User: The target is RWD domain-containing protein 3: MAEEVRQELSALAAIFCGPNEWEMLSCSETDGAVFRIHTTAEGLVGEDVPLELAFHLPVGYPLCLPGISVTSEHLTRAQCVTAKEKLLGEARKLVSEPMVHELVLWIQQNLRLVLSQPETVSSHEKCTLPESATGDDGPWMTLLRLDHMRARTKYVKAVEKWASELRLTGRLMFMGKLILILLQGDRSNIKEYLILQKTSKVDVDSSGKKCKEKMISVLSETKVQTEHKRFLAFEVKEYSTLEELQKEFGAAGLGELFSECVLGLVK

The starting nanobody, numbered sequentially along its chain, is: QLQLVESGGGLVQAGGSLRLSCTASGSTLGMGWFRQGPGKEREFVAYISFRRGRTEYADSVKGRFTISRDNAKNTLYLQMNSLKSEDTAVYYCAAPNPSNLKYLVWGKGTRVTVSS

Modelled complex:
Amino acid sequence: MAEEVRQELSALAAIFCGPNEWEMLSCSETDGAVFRIHTTAEGLVGEDVPLELAFHLPVGYPLCLPGISVTSEHLTRAQCVTAKEKLLGEARKLVSEPMVHELVLWIQQNLRLVLSQPETVSSHEKCTLPESATGDDGPWMTLLRLDHMRARTKYVKAVEKWASELRLTGRLMFMGKLILILLQGDRSNIKEYLILQKTSKVDVDSSGKKCKEKMISVLSETKVQTEHKRFLAFEVKEYSTLEELQKEFGAAGLGELFSECVLGLVK
Amino acid sequence: QLQLVESGGGLVQAGGSLRLSCTASGSTLGMGWFRQGPGKEREFVAYISFRRGRTEYADSVKGRFTISRDNAKNTLYLQMNSLKSEDTAVYYCAAPNPSNLKYLVWGKGTRVTVSS
């Protein structure tokens, strides 16, 4: 991690020093930094609108864009997507320089641009070729492992909702203590899904404090091949035995993935 | 499409020096060096922002490596001094992908082997 990025993170923590304004969720030399900022932005009539901004600064940051997520109880899903898209638009102007504070200032002062826009019927049904459809890579497939799930009913609903909103298909799979998520879809949407998984407070303890125990491991990232089954929906599955799980992977053309990435986890 | 071509890798004894080069096929907003050692994931080494001329380094290479550029030739350099066995890796040049700024464009890599 570059010193300039470390200095940016320190500055952000100092700027957002109020109760619960700043939360570092993960920081590593290989995955970069994931953190949350709770702030307020100016609404249509000057009111304070609470926002939760989540950022992923990958190892290549600031030479590449950060991952950005916007959530608020006061915004619709479409407005949150619009806010993210506008923040990414501003981020494009700032590539090669640390940019998070400028992005936060921008949304604090310009939320009106999000709130004043006509609401469309599902932003994921746009006719344009969005950035998520750029390139001729085709769909990607990612296999994730979660180490635990404390608020299972609530978290399962969130996992399904996030997959639907990001136009991802696949499976949430339970077998004993093993929890796997298989995703297929646009590579950039899979990265956004990972940000949601790392930054969401859906799986919190009874006190509402952040859960430091939740770990998400990326077991595999690969382009979907001809022999791989294309999942048409995101479904939750539960398996009683390793044989049942192995048969599911085999039937999906993923036998090699199972052998390389899953078999060793069942001990 | 932006293309990056590295050169200058090779075999060198510990304590020695190498200079890596990366030529870009077009303008970029910045460029950087990354490396992948045996059995390790790709890690950041150094970058330079062309907007403000800022250079940044990973802690493991500060004081030993110097990143620089020649704007006239669209070429990025990495001067590597006081090399250690831990510096053995494939070194990759990277730049912002102009078609999708969420990603980097990568070069093919150049191998550096530091013998003890």

Reply: The structures and binding effects here are a prediction model's estimates, presumably sensible, but computed rather than measured.

User: What does L101Q do in the binder?

Reply: L101Q is predicted to destabilize the complex severely. Binder L101 lies against target L65, R92 and V95, and its backbone hydrogen-bonds to that of L65. With glutamine, the binder has no reliable placement, probably because a polar amide suits this largely hydrophobic patch poorly. The starting design remains the parent.

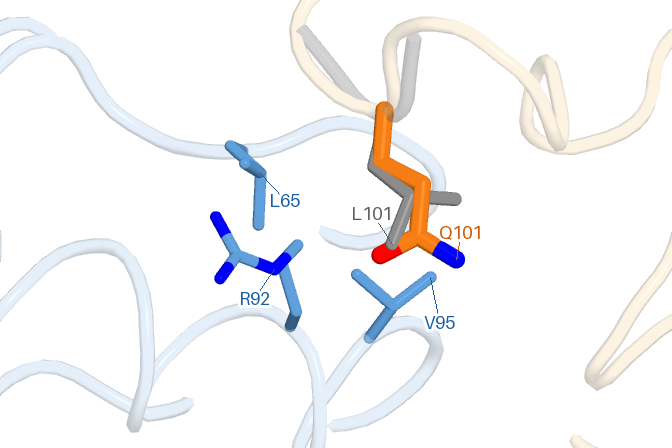
L101Q beside target L65, R92 and V95, with the old side chain gray, the new one orange and target residues blue. Dashes in these pictures mark polar contacts in a single prediction; the text counts only contacts that most of the models share.

User: How about S49T/R51S/Y103P?

Reply: This mutant scores far below the parent. Binder S49 hydrogen-bonds to target S96, while binder R51 bonds to the backbone of target K93 and V95 and rests on L94. Binder Y103 only grazes target C64. Disrupting those hydrogen bonds could explain the drop, but the mutant's docking is uncertain and no replacement can be singled out.

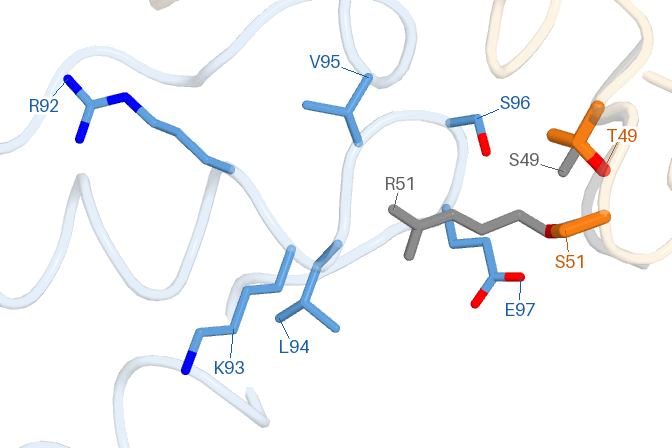
R51S and S49T laid onto the parent's pose, with target R92 through E97.

User: And M31I/Y47W/E56N?

Reply: Predicted affinity falls steeply. Binder Y47 hydrogen-bonds to target E4 and lies against P62 and L63. Binder E56 contacts target A2 and E4, bonding to the E4 backbone despite their like charges, and binder M31 hardly reaches target L63. No dependable complex emerges for the mutant. Tryptophan may be too bulky, though the other replacements could matter too.

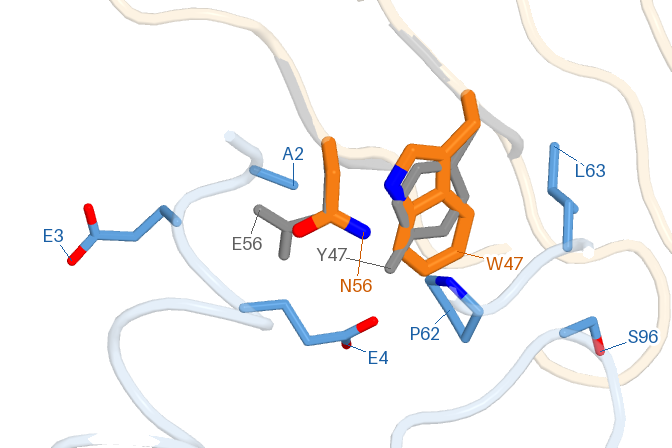
Y47W and E56N on the parent's pose, near target A2, E4, P62 and L63.

User: What happens with G32E?

Reply: Computed binding goes down sharply. Binder G32 just brushes target L63, and the model cannot settle on a position for the mutant. Glycine has no side chain, so glutamate plausibly forces both bulk and charge into a tight space beside a hydrophobic residue.

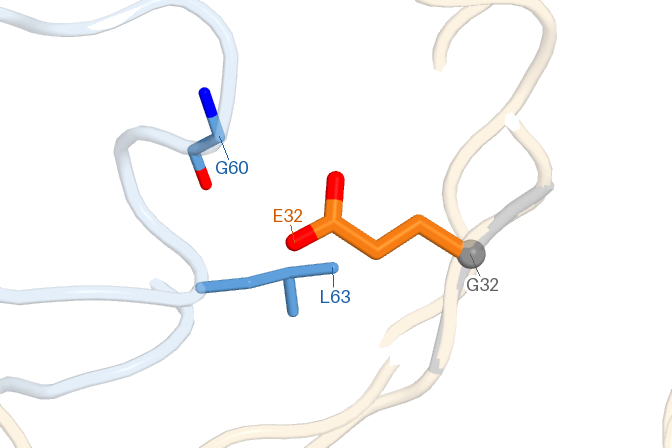
G32E on the parent's pose, beside target G60 and L63.

User: What about S49N?

Reply: S49N scores far below the parent. The small hydroxyl side chain of binder S49 sits against target S96 and hydrogen-bonds to it. Asparagine can also form hydrogen bonds, yet it yields no trustworthy docking, which suggests that size and geometry matter here as well as polarity.

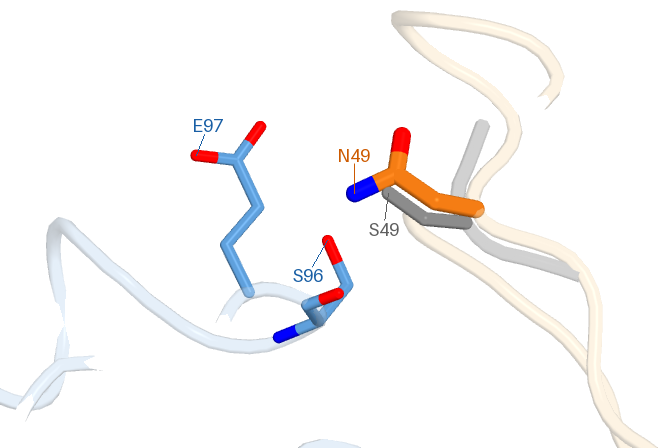
S49N on the parent's pose, with target S96 and E97.

User: How does G32L/Y47F/L101I compare?

Reply: It is predicted to destabilize the complex greatly. G32L adds bulk near target L63, Y47F removes the hydroxyl available to target E4, and L101I moves the branch point of the side chain facing target L65, R92 and V95. Any of these could be responsible, and the new contacts are too uncertain to read.

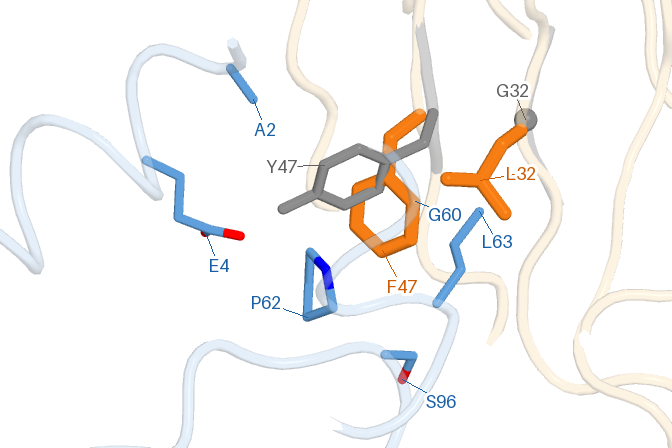
Y47F and G32L on the parent's pose, near target E4, G60, P62 and L63.

User: What is the effect of L104V?

Reply: Predicted affinity falls a long way. Binder L104 nestles against target L63 and C64, whereas the valine mutant finds no convincing position. Valine is still hydrophobic but shorter, so the contact probably needs leucine's reach or shape.

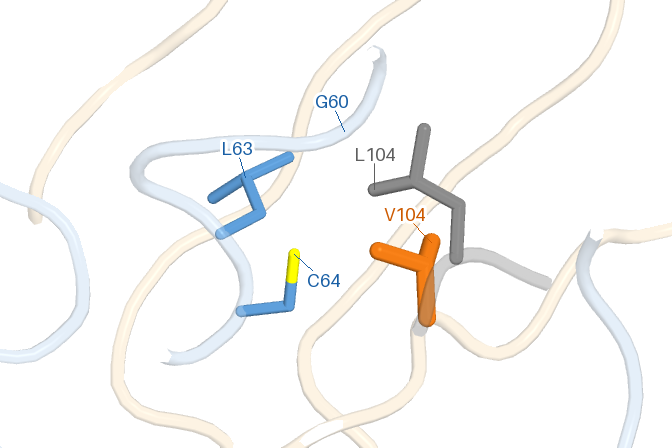
L104V with target G60, L63 and C64.

User: And G32V?

Reply: Computed binding goes far down. The parent's glancing contact with target L63 gives way to an unresolved complex. Valine is uncharged, so charge alone cannot explain the results here. Lack of room would account for glutamate, valine and the mutant containing leucine alike.

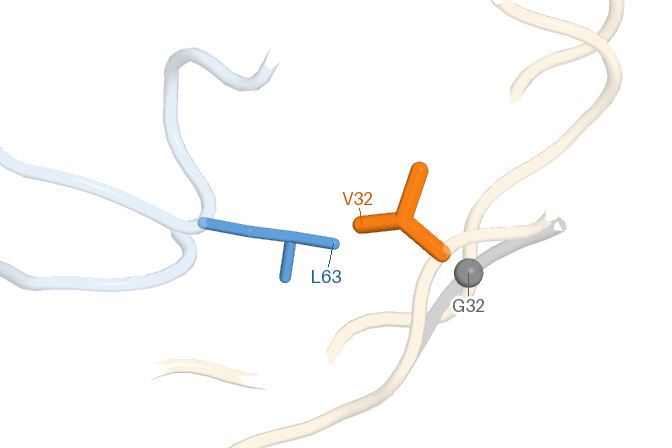
G32V on the parent's pose, next to target L63.

User: What does S99D do?

Reply: S99D is predicted to stabilize the complex, and this mutant becomes the parent. Neither serine nor aspartate at binder position 99 keeps a consistent contact with the target, so direct contacts at this position do not explain the gain.

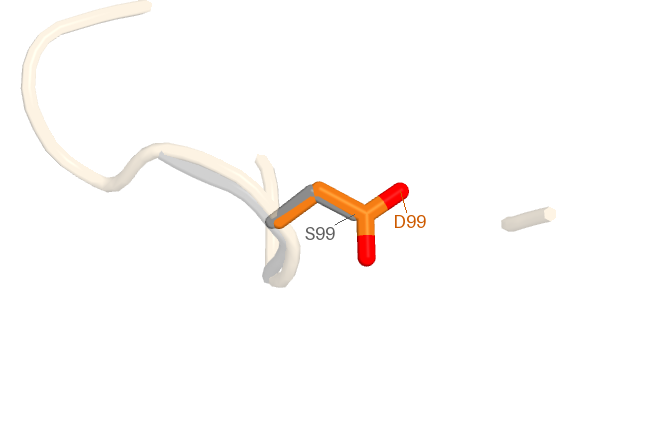
S99D, with the old binder laid onto the new pose and no target residue close enough to draw.

User: How about Y103F?

Reply: Y103F scores below the new parent and is dropped. Either ring only skims target C64. Elsewhere, binder S49 and R51 lose hydrogen bonds to the backbone of target S96 and V95, respectively, binder E56 loses touch with target A2, and binder K102 approaches the like-charged target K84. The tyrosine hydroxyl may therefore support the interface indirectly.

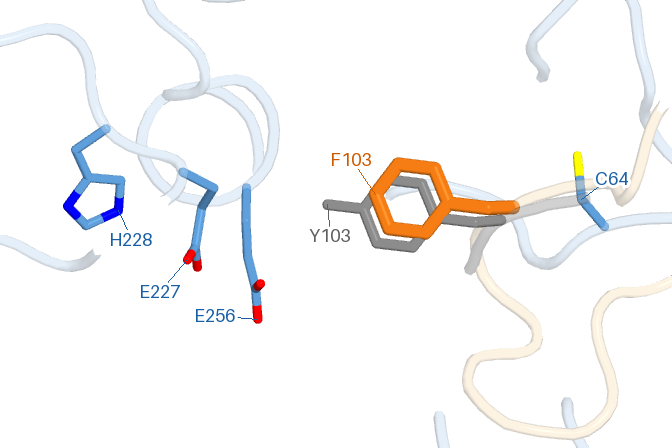
Y103F with target C64, E227, H228 and E256.

User: What does S49N do on this parent?

Reply: Predicted affinity again falls sharply. Here binder S49 rests on target S96 and hydrogen-bonds to its side chain, its backbone and neighboring E97. Asparagine leaves the binding mode undefined in both backgrounds, supporting the idea of a snug site suited to serine.

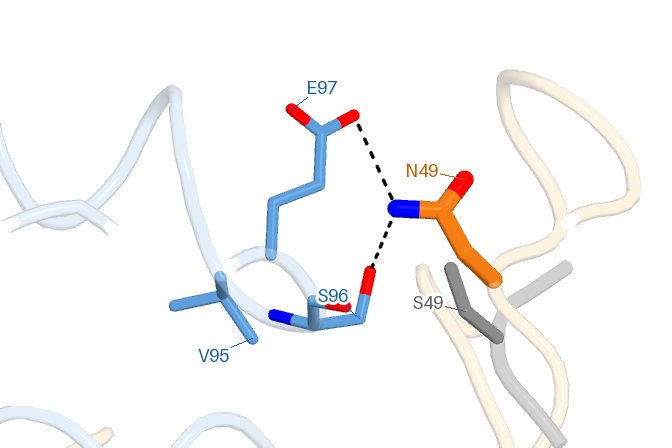
S49N beside target V95, S96 and E97.

User: And Y47W/R54S/L101N?

Reply: The combination scores far below the parent. Binder Y47 contacts target A2, P62 and L63 and hydrogen-bonds to E4, while binder R54 forms salt bridges with target E4 and E97. The mutant enlarges the ring, removes that positive charge and makes position 101 polar where leucine meets target L65, R92 and V95. It cannot be placed reliably, and the individual costs remain unknown.

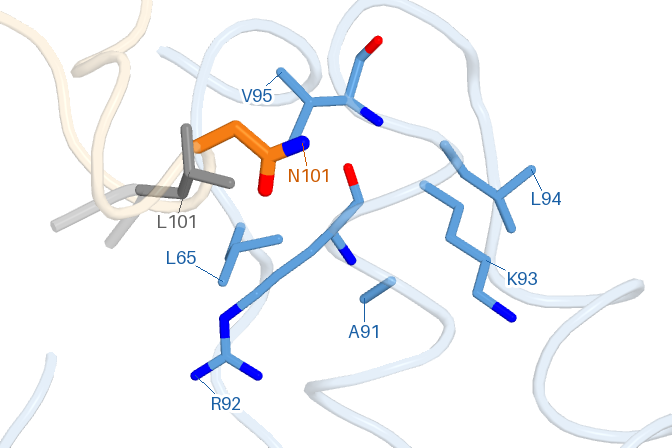
L101N on the parent's pose, with target L65 and A91 through V95.

User: What about R51I?

Reply: Computed binding goes down, so the parent stays. Binder R51 hydrogen-bonds to target S96 and the backbone of K93 and V95, and leans on L94. Isoleucine's side chain cannot donate hydrogen bonds and only brushes target V95, S96 and E97, which likely explains the decline. Binder S49 also loses its bond to the target S96 backbone.

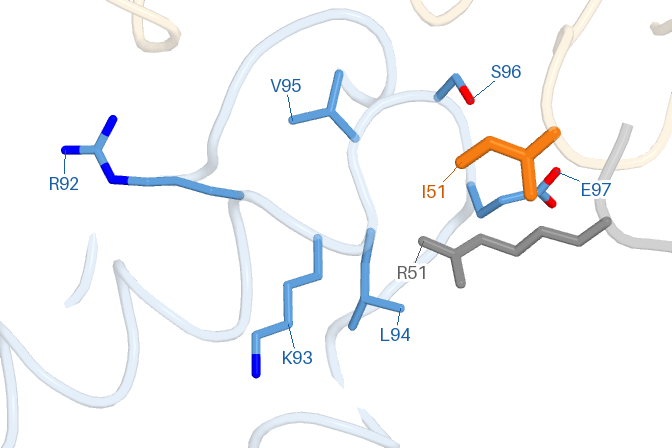
R51I alongside target R92 through E97.

User: And R51S?

Reply: R51S is predicted to destabilize the complex heavily, leaving no clear binding arrangement. Serine is presumably too short to replace arginine's bonds to the target backbone. Isoleucine's milder penalty suggests that bulk helps somewhat, while arginine supplies both reach and hydrogen-bond donors.

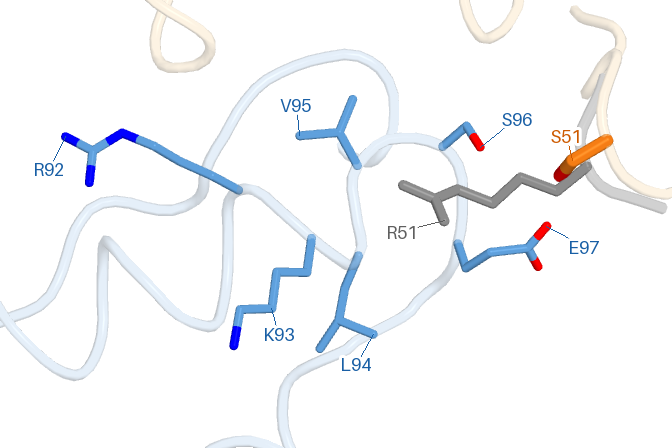
R51S on the parent's pose, alongside target R92 through E97.

User: How does L29V/G30A/N100D compare?

Reply: Predicted affinity rises, and all three replacements pass into the parent. Binder L29 rests on target V95 and bonds through its backbone to S96, whereas V29 only grazes them. Binder A30 keeps glycine's faint contact with target L63 and adds one with S96. Binder position 100 has no lasting contact either way, and binder S49 loses its packing against target S96 and its bond to that backbone. These mostly reduced contacts do not explain the gain, and no single replacement can be credited.

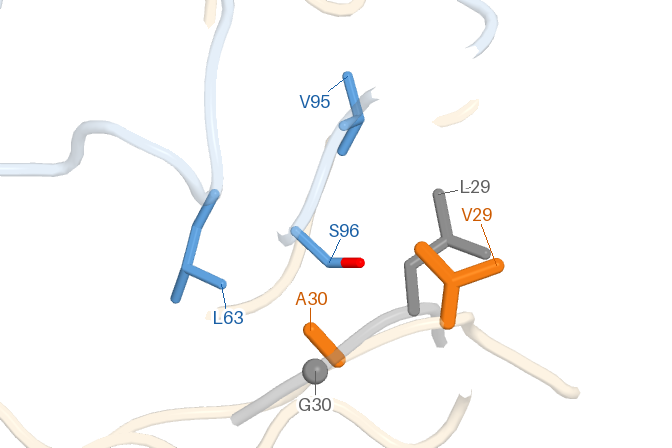
L29V and G30A with target L63, V95 and S96.

User: What happens with G53D?

Reply: G53D scores above the parent and is kept. Binder position 53 has no stable target contact before or after, but neighboring R52 gains a salt bridge with target E4 and a hydrogen bond to the target S96 backbone. Aspartate may restrict the loop or help orient that arginine.

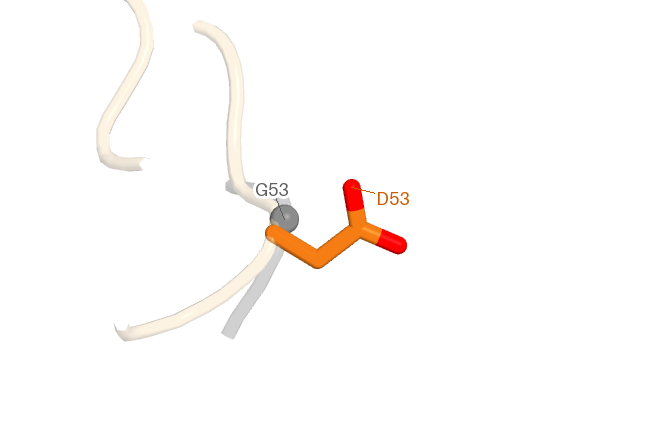
G53D, with no target residue close enough to draw.

User: Which design ranks highest overall?

Reply: The one carrying L29V/G30A/G53D/S99D/N100D, which scores far above the start and has a confidently predicted interface.

Its sequence is: QLQLVESGGGLVQAGGSLRLSCTASGSTVAMGWFRQGPGKEREFVAYISFRRDRTEYADSVKGRFTISRDNAKNTLYLQMNSLKSEDTAVYYCAAPNPDDLKYLVWGKGTRVTVSS

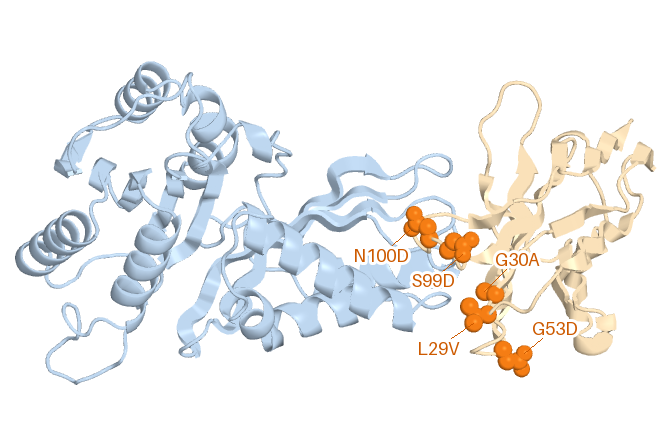
The whole final complex, with the target pale blue, the binder pale orange and side chains differing from the start as orange spheres.

User: What does this target want from a binder?

Reply: The predictions favor hydrophobic side chains against the target's loops: binder L101 on target L65, R92 and V95, binder L104 on target L63 and C64, and binder Y47 on target P62 and L63, with a hydrogen bond to E4. Binder F34, F44 and P96 add packing, though no mutant tests them.

For polar contacts, they favor a small hydroxyl at binder 49 facing target S96 and a long donor, arginine, at binder 51 reaching the target K93 and V95 backbone. Binder R52 and R54 pair with target E4, binder D59 pairs with target R6, and binder E56 bonds to the target E3 and E4 backbone. Away from close contact, the binder does better in the predictions with aspartate at 53 and 99, tyrosine at 103, and V29, A30 and D100 as a set.

The binder changes they disfavor are added bulk at 32, asparagine at 49, loss of arginine at 51, a polar residue at 101 and the shorter valine at 104.